Biochemist: The target is an adhesin from Cohnella, possibly a single domain of it: MKISDEAKVILTSALAENDCDCLRVISEAYCCGPELSFELNKRQAHDTATTINGIVVVMDAQTTSKAENITITTNDVGELVMEDAGPSCCS

The starting binder is a nanobody, numbered sequentially rather than by an antibody scheme: EVQLVESGGGLVQTGDSLRLSCAASGSISINAIMAWFRQAPGKQRELVARVRYLGEGKYADFAKVRFTISRDTAKQTVYLQMSSLRPEDTAVYYCAVFDDGDEYWGQGTQVTVSS

Backbone model:
């Protein structure tokens, strides 16, 4: 997983504003496997976390390999977006 | 306290595109789910799409190809880009926000697709 410098700025501000300290990866079952989304949370005692470009990211071992293809960045208007280099099979 | 205002509906022809917008006033959680539903006359309200703070949107089967949900978190605004519209898409489209057990709904915006 990669986080751009622009995304880091937005995430750092959002975490502070919401009294949170981590980006939690949410894995949801979908038609052809897990789809990833993200929330701002407070880290729990048994969370497995890693630091990516200064952002504490919480994910379980089952999502780590899919997350390798994910880049969190900004679009042309400065909004956070998730880019997934992996294949999609929902069609 | 939270109020949702939809806009962008109207009368269009088969094959046209429309972009719906919904802005939330008041305070919603950063982790709130924003969604679009629709209800045709005499039918039950049905999900079109929903999206979290960041990540992939979830779509009903009829929407997967032709519709795209997106959001601007700074403006607390969710969008629905509808393409290749068909008469069966005629409905009132509702914005919804789900915030930690609370539900908020807009008044709806009418979309009418003529053949």
């Amino acid at each position: 997983m990669k986080i751009s410098d622009e995304a880091k700025v937005i995430l750092t501000s959002a975490l502070a504003e919401n009294d949170c300290d981590c980006l939690r990866v949410i894995s949801e079952a979908y038609c052809c496997g897990p789809e990833l989304s993200f929330e701002l949370n407070k880290r729990q005692a048994h969370d497995t976390a890693t630091t990516i470009n200064g952002i504490v990211v919480v994910m379980d071992a089952q999502t780590t390999s899919k997350a390798e293809n994910i880049t969190i960045t900004t679009n042309d208007v400065g909004e956070l977006v998730m880019e997934d280099a992996g294949p999609s099979c929902c069609s | 306290e939270v109020q949702l205002v939809e806009s962008g509906g109207g009368l269009v022809q088969t094959g046209d595109s429309l972009r719906l917008s919904c802005a939330a006033s008041g305070s919603i959680s950063i982790n709130a789910i924003m969604a679009w539903f629709r209800q045709a006359p005499g039918k039950q309200r049905e999900l079109v799409a929903r999206v979290r703070y960041l990540g992939e949107g979830k779509y009903a089967d009829f929407a997967k190809v032709r519709f795209t949900i997106s959001r601007d978190t700074a403006k607390q605004t969710v969008y629905l880009q509808m393409s290749s519209l068909r008469p069966e898409d005629t409905a009132v489209y509702y914005c919804a926000v789900f915030d930690d057990g609370d539900e908020y709904w807009g008044q709806g915006t009418q979309v009418t697709v003529s053949s």

Where do they meet?

Structural biologist: The nanobody's CDR2, with some help from CDR1, lies against target strands and an adjoining helical stretch. There the target offers hydrophobic Phe38, Leu40 and Leu80, along with acidic Glu28, Glu35, Glu39 and Glu79. The complexes are all modeled, so structures and binding outcomes alike are predictions rather than measurements.

Biochemist: Does the first candidate, p.Asn31Asp with p.Leu54Pro, improve complementarity at the interface?

Structural biologist: No, predicted binding worsens greatly, and no reliable pose emerges. In the starting binder, Asn31 packs against target Glu39, and Leu54 makes a backbone hydrogen bond with target Phe38. Aspartate could repel the glutamate, and proline lacks a backbone NH, so either edit may be responsible.

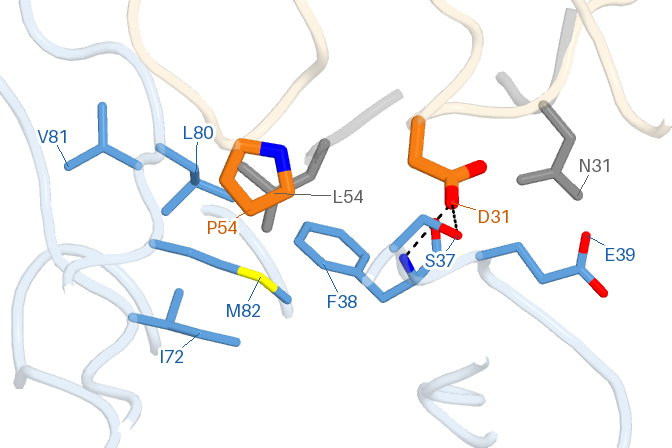
The p.Asn31Asp and p.Leu54Pro edits near target Phe38, Glu39 and Leu80, with old side chains gray, new ones orange and target residues blue. Throughout, dashed lines are the polar contacts of just the one model drawn; the text goes by what most predictions agree on, which may be fewer bonds.

Biochemist: Should p.Arg52Leu with p.Tyr53Trp go into the affinity-maturation round?

Structural biologist: No; the pair is predicted to undermine binding severely, leaving no dependable placement. Leucine cannot replace Arg52's salt bridges to target Glu28 and Glu39, and tryptophan may crowd target Leu40 and Leu80, where Tyr53 rests. Their effects can't be separated.

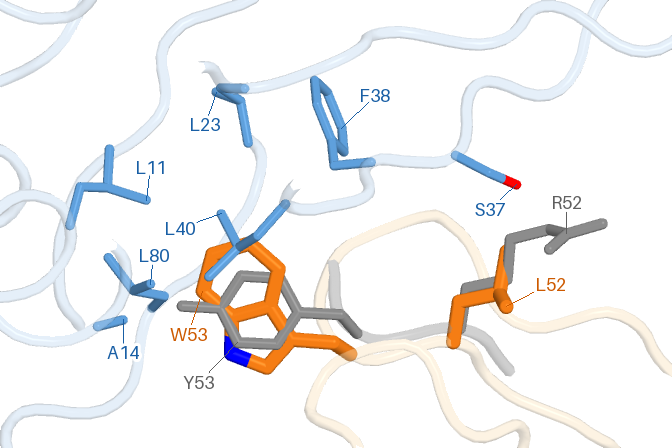
The p.Arg52Leu and p.Tyr53Trp edits near target Ser37, Leu40 and Leu80.

Biochemist: How's binding affected by p.Leu54Val?

Structural biologist: Positively, in the prediction, and this becomes the working design. The shorter valine keeps the backbone bond to target Phe38 and the packing against Phe38, Ile72 and Leu80, but gives up Val81 and Met82. Meanwhile, Thr73 in the binder's framework gains hydrogen bonding to target Glu79, so the benefit may be indirect.

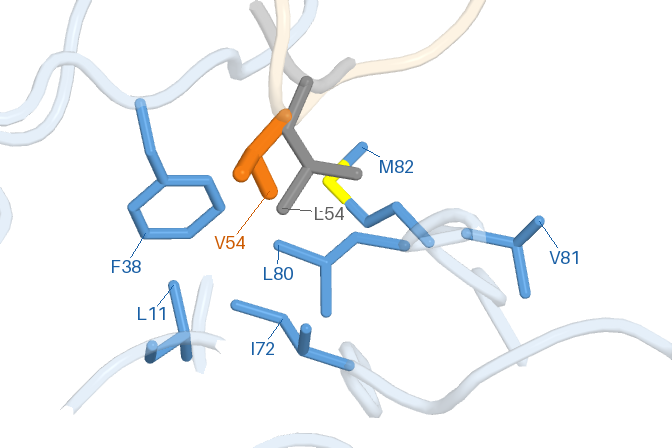
The p.Leu54Val edit beside target Phe38, Ile72 and Leu80.

Biochemist: Is binding impaired by p.Arg52Lys?

Structural biologist: Yes, modeled binding is impaired. Lysine retains the salt bridges to target Glu28 and Glu39 and adds a hydrogen bond to Ser37, but loses arginine's packing against Glu28. Binder Val54 also loses its backbone bond to target Phe38. Arginine's shape apparently matters along with its charge.

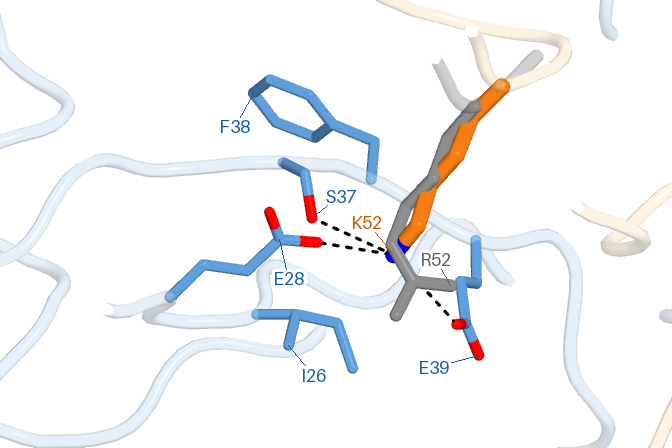
The p.Arg52Lys edit beside target Glu28, Ser37 and Glu39.

Biochemist: Is binding diminished in the candidate with p.Val54Asn and p.Glu56Lys?

Structural biologist: Yes, it is predicted to fall sharply, with no trustworthy pose. Lysine would seem to suit target Glu35 and Asp84, though it is long, while asparagine puts a polar group against target Phe38 and Leu80. That mismatch is a plausible cause, but neither edit is tested alone.

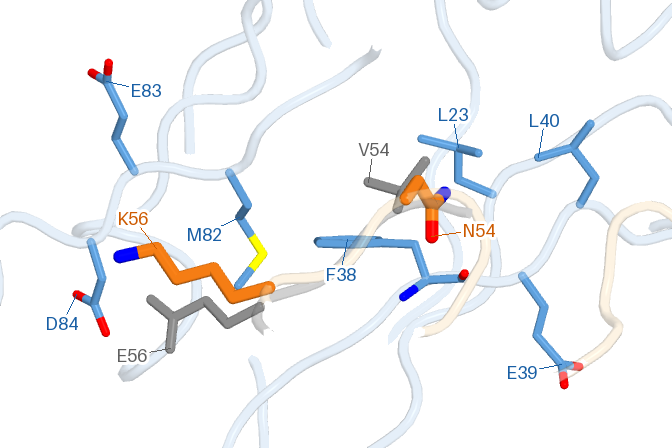
The p.Val54Asn and p.Glu56Lys candidate laid onto the earlier pose, near target Phe38, Met82 and Asp84.

Biochemist: Does p.Glu56Ala improve complementarity?

Structural biologist: Yes, computed binding improves, and the edit joins Val54 in the working design. Glu56 sits near the target's acidic Glu35 and Asp84, whereas alanine merely grazes Met82, so relief of repulsion is the likely gain. Binder Lys58 also picks up a salt bridge to target Glu28 as binder Arg50 loses its own.

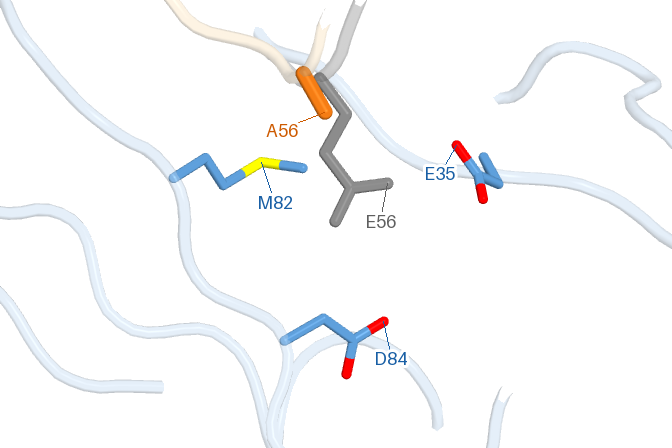
The p.Glu56Ala edit beside target Glu35, Met82 and Asp84.

Biochemist: Should p.Tyr53His go into affinity maturation?

Structural biologist: No; it is expected to undermine binding badly, and no convincing complex forms. Tyr53 lies against target Ala14, Leu40 and Leu80, a nonpolar surface that the smaller, more polar histidine probably covers poorly.

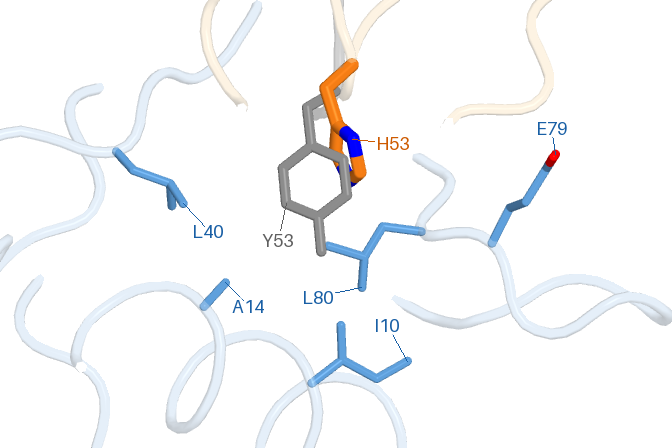
The p.Tyr53His edit beside target Ala14, Leu40 and Leu80.

Biochemist: How's binding affected by p.Val54Leu with p.Gly55Gln?

Structural biologist: Positively, by prediction, so both enter the working design. The pose shifts, and the restored Leu54 packs against target Ile10 and Leu80, its backbone now bonding to Leu80 instead of Phe38. Where glycine made little contact, Gln55 rests on target Phe38 and hydrogen-bonds to its backbone. Binder Tyr53 gains a hydrogen bond to target Asn18, and binder Arg50 regains its salt bridge. Since valine beat leucine earlier, the preference at 54 seems to depend on its neighbors.

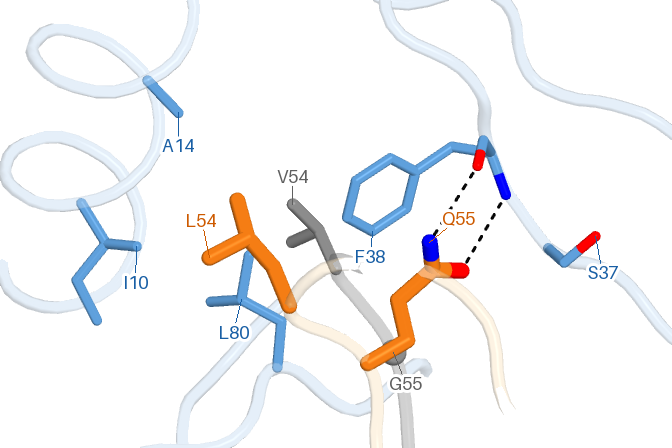
The p.Val54Leu and p.Gly55Gln edits near target Ile10, Phe38 and Leu80, with the old binder laid onto the new pose.

Biochemist: Is binding impaired by p.Gln55Ser with p.Tyr59Gly?

Structural biologist: Yes, heavily impaired in the model. Serine loses glutamine's hold on target Phe38, and Gly59 lacks the bond that Tyr59's backbone makes to target Tyr30. The pose shifts, breaking binder Leu54's backbone bond to target Leu80. Shorter reach, a looser backbone or both could be the cause.

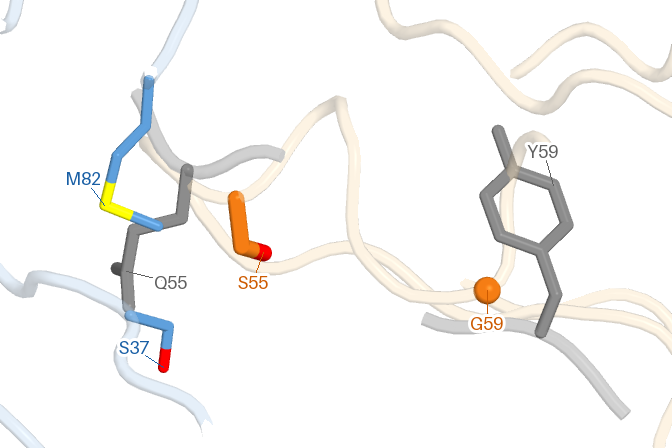
The p.Gln55Ser and p.Tyr59Gly edits with target Ser37 and Met82, the old binder laid onto the new pose.

Biochemist: Is binding diminished in the p.Tyr53Leu candidate?

Structural biologist: Yes, predicted binding is greatly diminished, and the binder sits differently. Leucine still touches target Leu40 but loses the Ala14 packing and the Asn18 hydrogen bond, suggesting that hydrophobicity alone is insufficient.

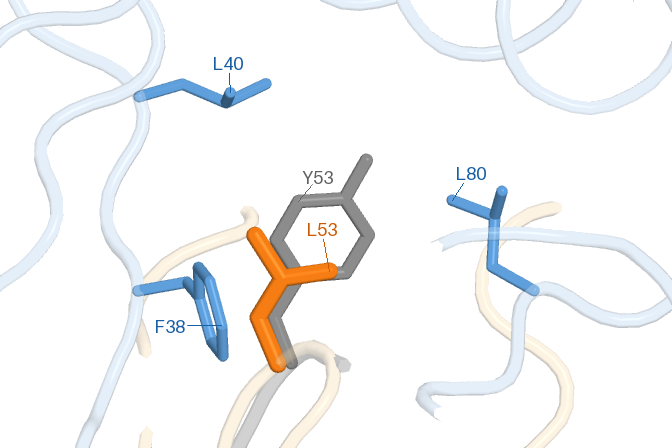
The p.Tyr53Leu edit near target Phe38, Leu40 and Leu80, with the old binder laid onto the new pose.

Biochemist: Does p.Ile30Leu, in CDR1, improve complementarity?

Structural biologist: No, computed binding is far worse, without a credible pose. Ile30 nestles against target Asn18 and Leu40. Its branching may matter, but the contacts don't explain so large an effect from an isomer.

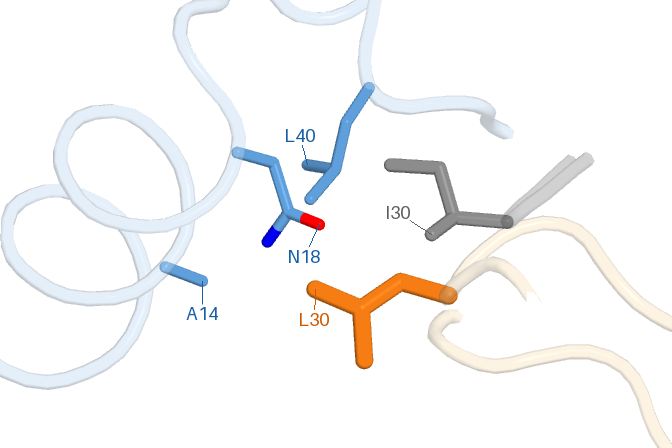
The p.Ile30Leu edit beside target Ala14, Asn18 and Leu40.

Biochemist: Should p.Arg52Asn go into the maturation round?

Structural biologist: No; it is predicted to weaken binding drastically. Arg52 bridges target Glu28 and Glu39 and now hydrogen-bonds to Ser37, while asparagine only brushes Ser37 and Phe38. Binder Gln55 also loses its bond to target Phe38. A short, neutral side chain seems unable to anchor the loop here.

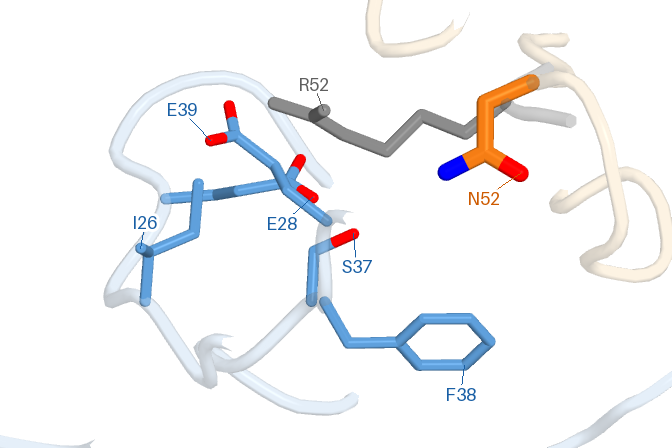
The p.Arg52Asn edit beside target Glu28, Ser37, Phe38 and Glu39.

Biochemist: How's binding affected by p.Tyr53Phe?

Structural biologist: Very negatively, the prediction says. Without the hydroxyl, the hydrogen bond to target Asn18 disappears, and the ring settles against Phe38, Leu40 and Leu80. The pose shifts, and binder Leu54 loses target Ile10 and its backbone bond to Leu80. The hydroxyl may help hold the loop in register.

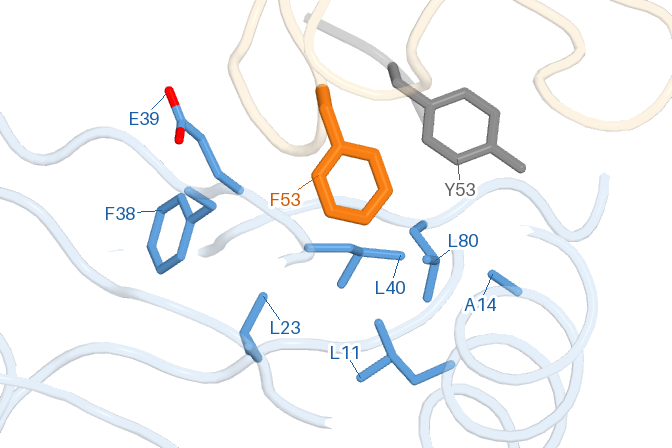
The p.Tyr53Phe edit beside target Ala14, Phe38, Leu40 and Leu80.

Biochemist: Is binding impaired by p.Ala56Phe?

Structural biologist: Yes, severely in the model, which finds no secure placement. In the working design, Ala56 tucks against target Glu79 and pairs backbone to backbone with Leu80. A bulky ring probably prevents that close approach.

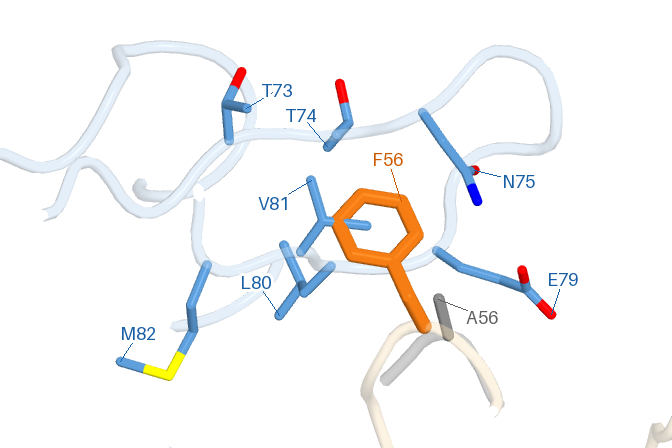
The p.Ala56Phe candidate laid onto the earlier pose, near target Asn75, Glu79 and Leu80.

Biochemist: Is binding diminished in the p.Ile33Glu candidate?

Structural biologist: Yes, it is expected to drop steeply. Ile33, in CDR1, only skims target Glu28, and glutamate finds no lasting contact. The pose shifts, costing binder Arg50, Arg52 and Tyr53 their bonds to target Glu28, Ser37 and Asn18, respectively. Repulsion from Glu28 is a reasonable inference.

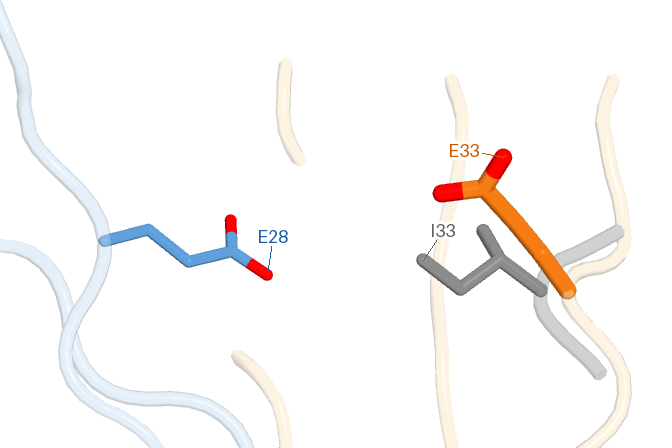
The p.Ile33Glu edit with target Glu28.

Biochemist: Does p.Lys58Arg improve complementarity?

Structural biologist: No, predicted binding is about unchanged, so the working design keeps lysine. Arginine preserves the salt bridge to target Glu35 and the hydrogen bond to Leu36's backbone. It loses the bridge to Glu28, perhaps offset by added packing against Glu35.

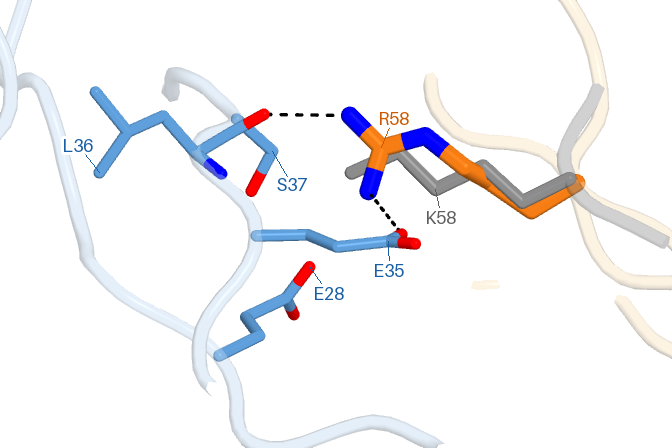
The p.Lys58Arg edit beside target Glu28, Glu35 and Leu36.

Biochemist: Which design comes out best overall?

Structural biologist: The one with p.Gly55Gln and p.Glu56Ala, and leucine back at 54. It has a confidently modeled interface and is predicted to bind far better than the start: EVQLVESGGGLVQTGDSLRLSCAASGSISINAIMAWFRQAPGKQRELVARVRYLQAGKYADFAKVRFTISRDTAKQTVYLQMSSLRPEDTAVYYCAVFDDGDEYWGQGTQVTVSS

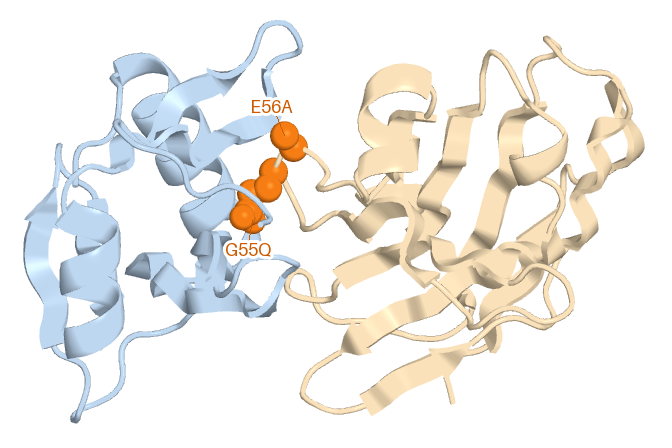
The whole final complex, with the target pale blue, the binder pale orange and side chains that differ from the start as orange spheres.

Biochemist: So what does this target want from a binder?

Structural biologist: The predictions favor a CDR2 that meets target Glu28, Glu35 and Glu39 with positive charge: Arg50, arginine specifically at 52, and lysine or arginine at 58. They favor tyrosine at 53, for both packing and hydrogen bonding, and a hydrophobic residue at 54, best as leucine alongside Gln55, which engages target Phe38. A small, neutral alanine at 56 suits backbone pairing with target Leu80. In CDR1, they favor keeping Ile30 and Asn31 next to target Leu40.

They disfavor acidic side chains near the target's glutamates, bulk at 56, and even conservative replacements at 30, 52 and 53. Proline or a polar residue at 54 also looks risky, though that evidence comes only from paired edits.